# Antibody replacements against a Frankiaceae carrier domain-containing protein

Target, a carrier domain-containing protein from Frankiaceae: MGFRDVYEEAVIDAFVRSLADSGAVVTPASDFFLLGGTSVLGAQLVASLRQALPVKVTIRDLFRARSAGALADVLRARAVQP

Starting antibody Fv, numbered sequentially along each chain: VH: QVQLQQPGTDLVKPGASVKLSCKASGYTFTNHRMHWVKQRPGQGLEWIGNINAFNGETNQNEKFKNKATLTVDKSSSTAYMHLSSLTSEDSAVYYCAIDLDGVAYWGQGTTLTVSS VL: DIVMTQSQKFMSTSVGDRVSVTCKASQNVNNYLAWYQQKPGQSPKALIYSASSRQSGVPDRFTGSGSGTDFTLTISDVQSEDLTEYFCEQSYPRPYTFGGGTKLEIK

Predicted structure:
């Protein structure tokens, strides 16, 4: 991608906010849980994504995808579905 | 088809402000981020920032945080970039651009000339 | 900020030749590398995304390769309309940054 799309940007922003105390650099390959994500931080992340994106977002999506890029891919696929 | 319509030129005086527009059509405006890029002759391309058209949230290049302010108007599917305290260094072509399903689309650019 | 370096500002080539434009990132950008073509007076046109994926409608003679820090755009069987300027761009960390450009000229 020449520019990151709305899904990848929103997920990366949510990772950065949720993991701010870790000091970690977040990339599309970053694993939320390996960088110190918790279920509480994950719930906050999901809530922020629901505010930023026009698609359904669940904590299960985060658990299954783990990385920012993979989560963005799941959410992008939902934008095609009504 | 996807189109990003920008005014071709704008001429302004030093110290003034300008609001550049980018009117989108052919896709769901609120589902994407709008990017803004500056191009000066010989200086190449510089990413200014982007804006989430759904919630108005922005990411900006720190270089431009005190120069450019990005906004959207959902009802008209139009993105705006406000440039303040204009100097000759702001004379450039300004593009809006979008990534739609892996395909990059660019406006034709607005040529801004800052001259006394 | 990641500096994107295109060491050759100008390259001479002939129609029918094979030419390679290089781009070097100052830090790892994984495969978050795009190539653009820009003709005078026009906006950039996307050619390659994700280092090696060709945009829809781009001729097969354009191929991208590389990952990490060293990237190449290869044009096989150069056509007269290919004699213009090419930029690389990284979108891995913000801010996104562009190479200085490489202009292909007729030999």

Every structure here, and every gain, loss or tie, is computed rather than measured.

## Round 1: heavy D99->N and A104->D

What follows from moving a negative charge along CDR-H3?

Result: The pair is computed to be favorable and becomes the reference, the design that later replacements build on. Heavy N99 hydrogen-bonds to the target backbone at F3 instead of G2 and adds contact with target R4 and D5. Heavy D104 takes over the G2 bond, where alanine had no stable contact.

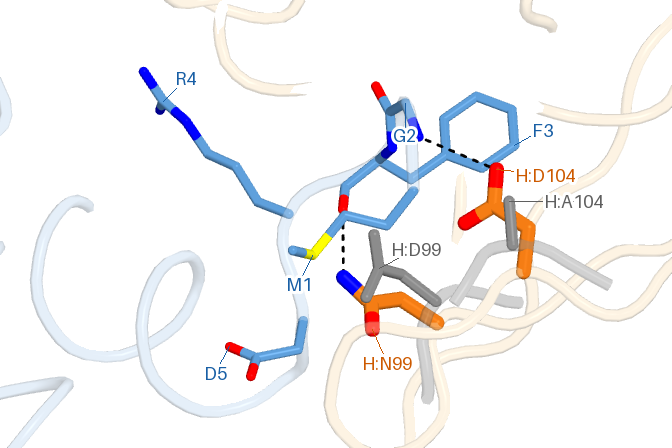
Heavy D99->N and A104->D beside target M1 to D5, with old side chains gray, new ones orange and target residues blue. Only one of the repeated predictions is pictured each time, with dashes for its possible hydrogen bonds; some don't hold up in repeat predictions, and the text doesn't count them.

## Round 2: heavy N55->H, light R94->E

How does a charge reversal fare alongside a new histidine?

Result: It is computed to be unfavorable. Light E94 pairs with target R4 but surrenders arginine's salt bridges to target E9 and D13, possibly a poor trade. Heavy H55 only grazes target R17.

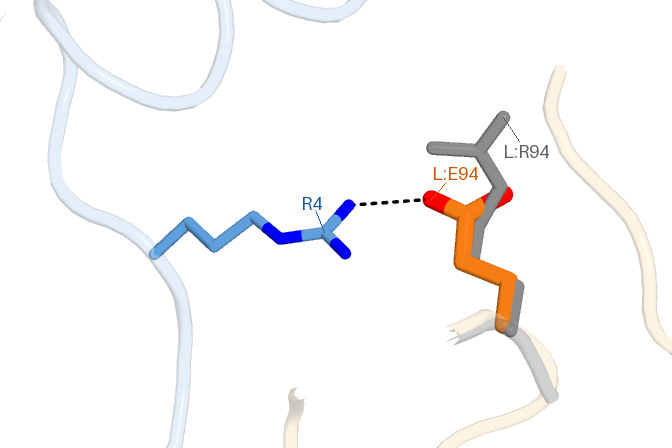
Light R94->E near target R4, with the old binder superimposed on the new pose.

## Round 3: heavy N55->L, light Y92->L

What does leucine do at these positions?

Result: Together the leucines are computed to be unfavorable. Light L92 keeps its backbone bond to target R4 but loses target P28, which may prefer an aromatic partner. Heavy L55 meets target A52, while heavy F54 loses target Q51 and A52.

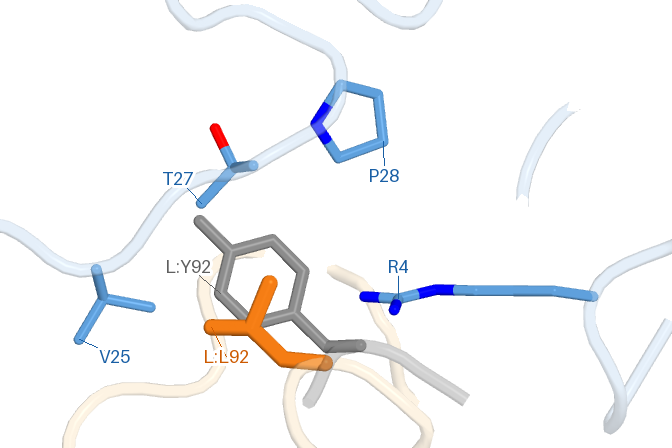
Light Y92->L beside target R4, T27 and P28.

## Round 4: heavy F54->L, light R94->A

How do smaller aliphatic side chains compare?

Result: They are computed to be strongly unfavorable. Alanine cannot form arginine's salt bridges to target E9 and D13, and leucine replaces a ring lying against target Q51 to P54. The complex cannot be modelled reliably, leaving the cause uncertain.

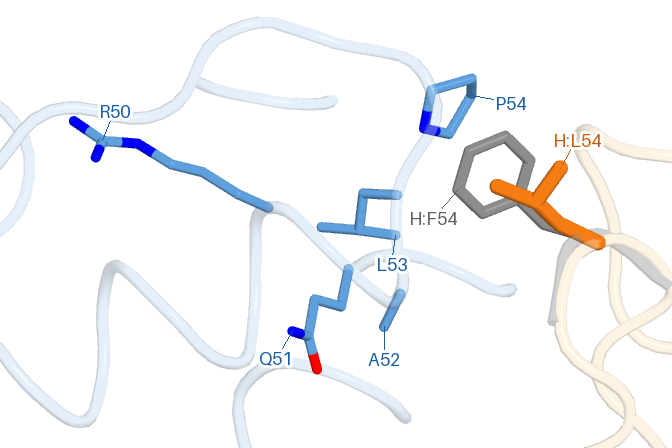
Heavy F54->L, overlaid on the earlier pose, near target R50 to P54.

## Round 5: heavy F54->K

What if lysine alone replaces that ring?

Result: Lysine is computed to be favorable and joins the reference. Broad packing gives way to contact with target L53 and a hydrogen bond to its backbone, suggesting that this loop suits a flexible donor. Heavy R33 also gains a salt bridge to target D13.

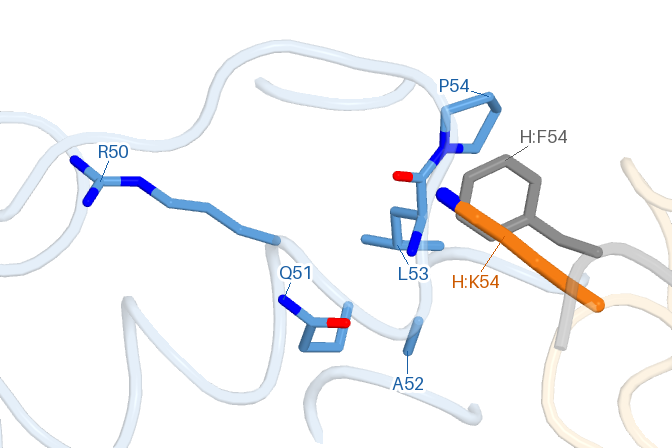
Heavy F54->K beside target R50 to P54.

## Round 6: heavy R33->K, light Y32->S

What comes of exchanging basic residues while shrinking a tyrosine?

Result: The combination is computed to be unfavorable. Heavy K33 shifts the salt bridge from target D13 to E9, and heavy E57 and N59 lose their bonds to target R17 and D13. Light S32 gives up tyrosine's contacts with target R4, E8 and P28.

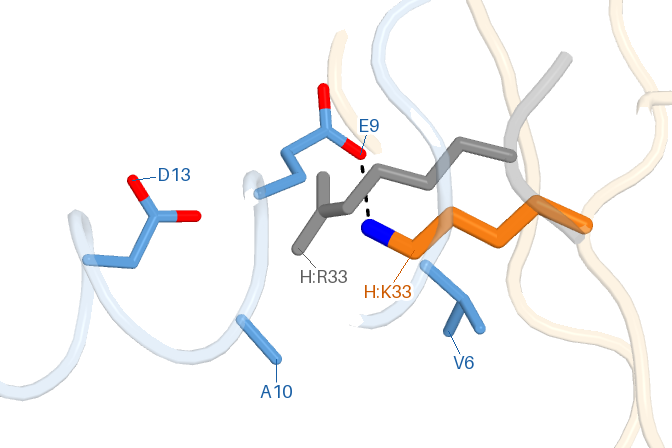
Heavy R33->K facing target V6, E9 and D13.

## Round 7: light Y32->V and Y49->F

How does the interface respond when these tyrosines become nonpolar?

Result: This change is computed to be unfavorable. Light F49 still rests against target M1, so the likelier cause is light V32, which loses tyrosine's packing and its hydrogen bond to target E8.

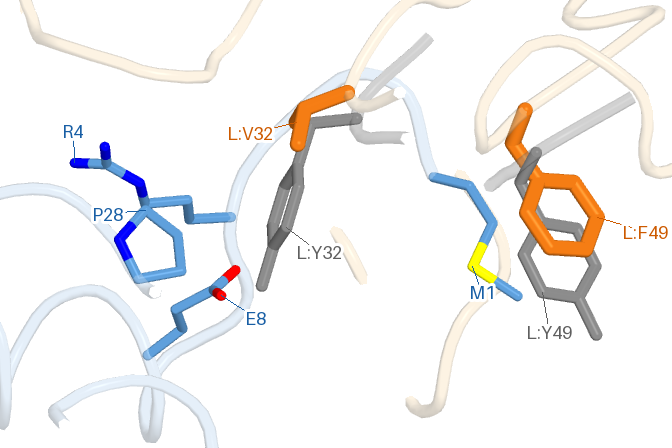
Light Y32->V and Y49->F with target M1, R4, E8 and P28.

## Round 8: light Y32->M and Y96->S

What happens with methionine and serine around target R4?

Result: The variant is computed to be strongly unfavorable, and its placement is uncertain. In the reference, these tyrosines touch target R4 and hydrogen-bond to target E8 and E9, so removing both plausibly dismantles an anchor.

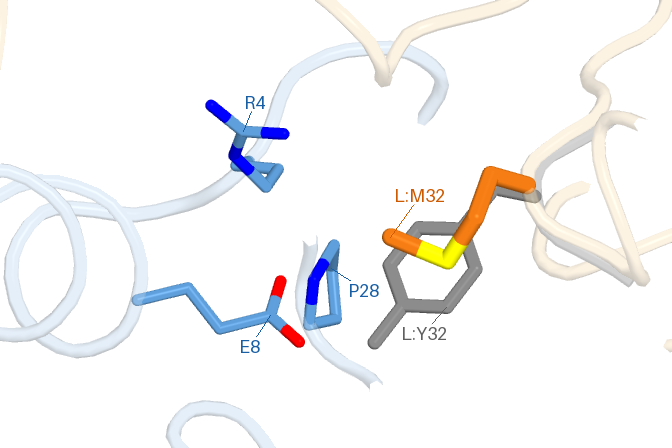
Light Y32->M, overlaid on the earlier pose, near target R4, E8 and P28.

## Round 9: light Y49->R and S91->R

How do arginines fare near the target's N-terminus?

Result: They are computed to be strongly unfavorable, yielding no dependable model. In the reference, light Y49 touches target M1 and the light S91 backbone bonds to target R4. Crowding or charge repulsion could be responsible.

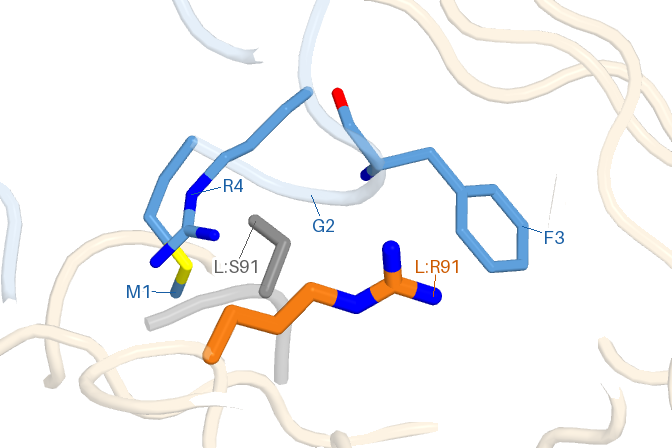
Light S91->R with target M1 to R4.

## Round 10: heavy I98->L and N99->V

What does a more hydrophobic CDR-H3 change?

Result: The effect is computed to be roughly neutral, so the reference stays. Neither residue at heavy 98 holds steady target contact. Heavy V99 packs against target F3 instead of bonding to its backbone, perhaps an even exchange.

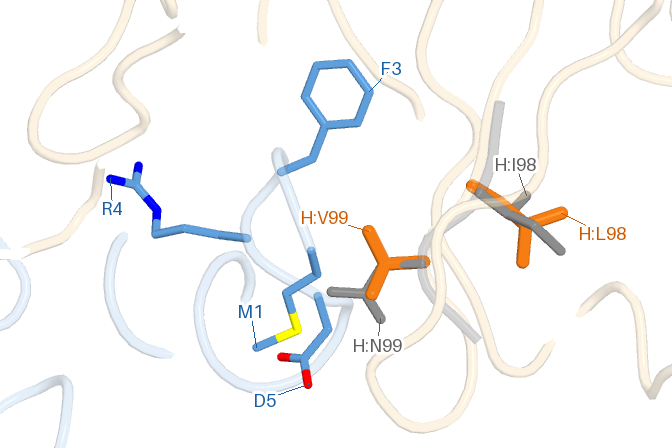
Heavy I98->L and N99->V near target M1, F3 and D5.

## Round 11: heavy G102->F and D104->I

What about hydrophobic bulk farther along that loop?

Result: This too is computed to be about neutral and is not kept. Heavy F102 reaches target M1 and R76, and heavy I104 trades target M1 for G2 and F3. Light Y36 and E89 lose target G2, possibly offsetting the gains.

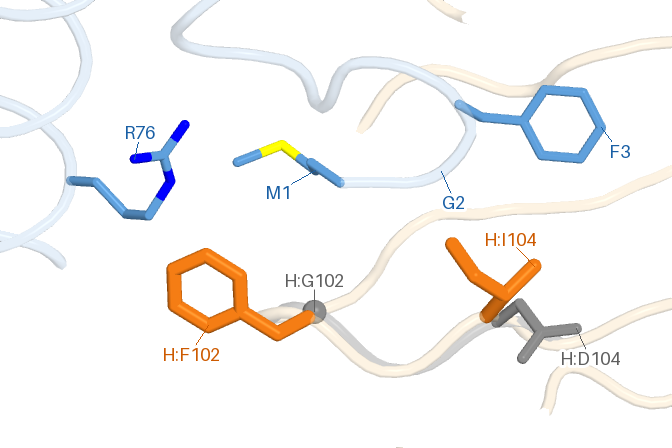
Heavy G102->F and D104->I with target M1, G2, F3 and R76.

## Round 12: heavy N59->Y, light E89->Q

What follows from adding a ring and neutralizing an acid?

Result: The pair is computed to be unfavorable. Heavy Y59 keeps the hydrogen bond to target D13 and adds packing, while light Q89 gains a bond to target G2's backbone. Apart from light Y32 losing its packing against target E8, the contacts offer little explanation.

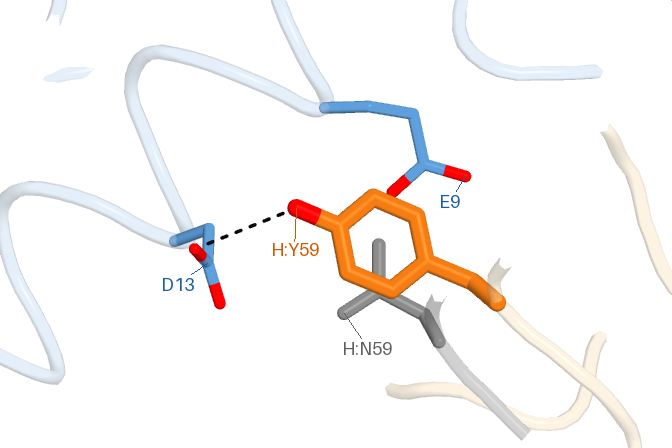
Heavy N59->Y beside target E9 and D13.

## Round 13: heavy N31->R and R33->Y

How does CDR-H1 fare with a relocated arginine and a new tyrosine?

Result: This is computed to be strongly favorable, and both replacements enter the reference. Heavy Y33 lies along target V6, E9 and A10, replacing the salt bridge to target D13 with a hydrogen bond. Heavy R31 trades target P54 for a glancing contact with V6. The ring's fit against the helix seems the likelier cause, though neither replacement is tested alone.

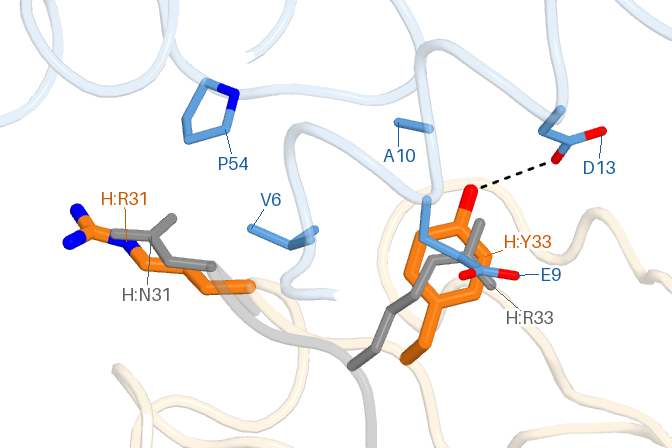
Heavy N31->R and R33->Y with target V6, E9, A10, D13 and P54.

## Round 14: heavy E57->A and T58->S

What does trimming neighboring CDR-H2 side chains do?

Result: Trimming is computed to be favorable, and the reference takes both replacements. Heavy A57 loses a salt bridge to target R17 but also removes a negative charge near target D13. Heavy S58 gains a backbone hydrogen bond to target R17. Reduced repulsion, the new bond or both may contribute.

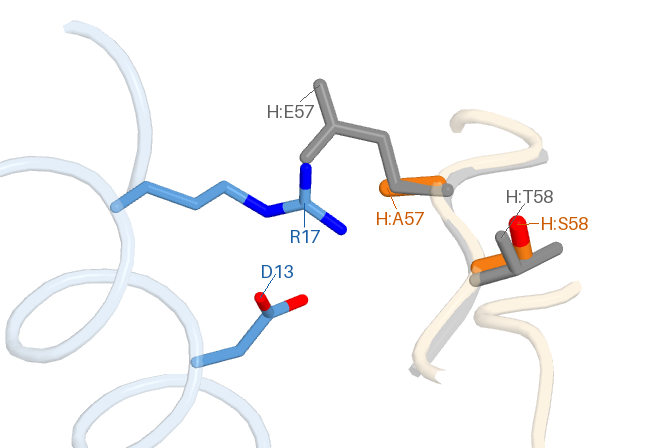
Heavy E57->A and T58->S beside target D13 and R17.

## Round 15: heavy N52->Q, light Y96->F

What if an amide lengthens and a hydroxyl disappears?

Result: The outcome is computed to be essentially neutral, leaving the reference unchanged. Heavy Q52 retains the bond to target A52's backbone. Light F96 loses hydrogen bonds to target R4 and E9 but still packs against target F3 and R4, suggesting that the ring matters more than the hydroxyl.

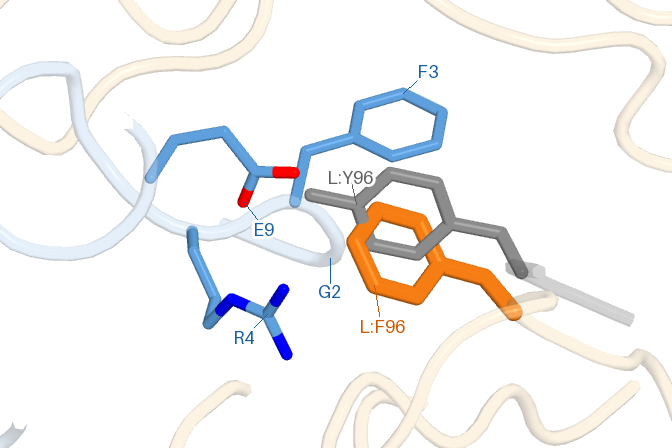
Light Y96->F with target F3, R4 and E9.

## Round 16: heavy N55->D, light P93->R

How do new charges in CDR-H2 and CDR-L3 fare?

Result: They are computed to be unfavorable. Light R93 meets target V25 and T27 more closely than proline does, but heavy D55 loses target Q51, and heavy K54 and light Y96 lose bonds to the target backbone. Those losses may outweigh the added packing.

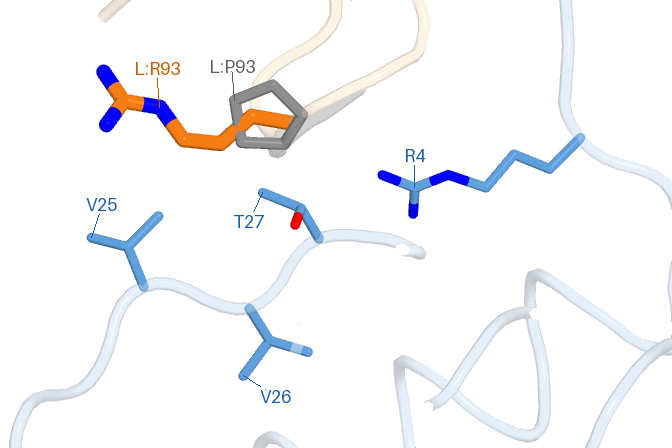
Light P93->R near target R4 and V25 to T27.

## The final design and what the target wants

The best design comes from round 14 and is computed to be strongly favorable relative to the start. It carries heavy N31->R, R33->Y, F54->K, E57->A, T58->S, D99->N and A104->D.

Final sequence: VH: QVQLQQPGTDLVKPGASVKLSCKASGYTFTRHYMHWVKQRPGQGLEWIGNINAKNGASNQNEKFKNKATLTVDKSSSTAYMHLSSLTSEDSAVYYCAINLDGVDYWGQGTTLTVSS VL: DIVMTQSQKFMSTSVGDRVSVTCKASQNVNNYLAWYQQKPGQSPKALIYSASSRQSGVPDRFTGSGSGTDFTLTISDVQSEDLTEYFCEQSYPRPYTFGGGTKLEIK

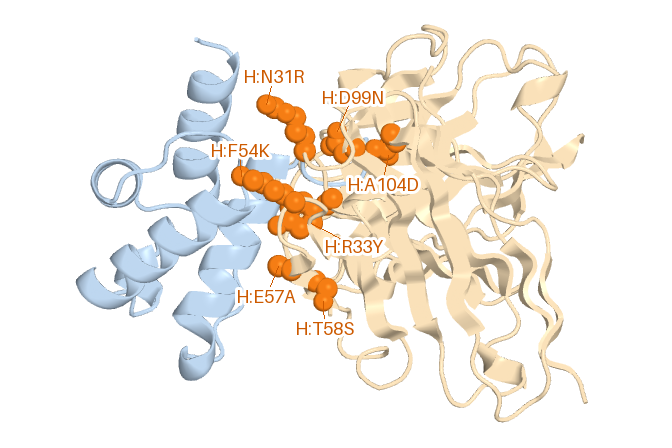
The whole final complex, with the target pale blue, the binder pale orange and side chains that differ from the start as orange spheres.

Along the target helix from V6 to R17, the predictions favor tyrosine at heavy 33, introduced together with heavy R31, and small uncharged residues at heavy 57 and 58. Beside target L53, they favor lysine at heavy 54 as a hydrogen-bond donor.

The target's N-terminal segment lies between the chains, with its F3 against heavy H35, A97 and W106. Heavy 99 and 104 tolerate polar or hydrophobic side chains in the pairs tried. Around target R4 and P28, the predictions favor aromatic rings at light 32, 92 and 96.

Judging from paired replacements, the predictions discourage removing those rings, replacing light R94 or heavy N55, combining heavy Y59 with light Q89, and placing arginines at light 49 and 91.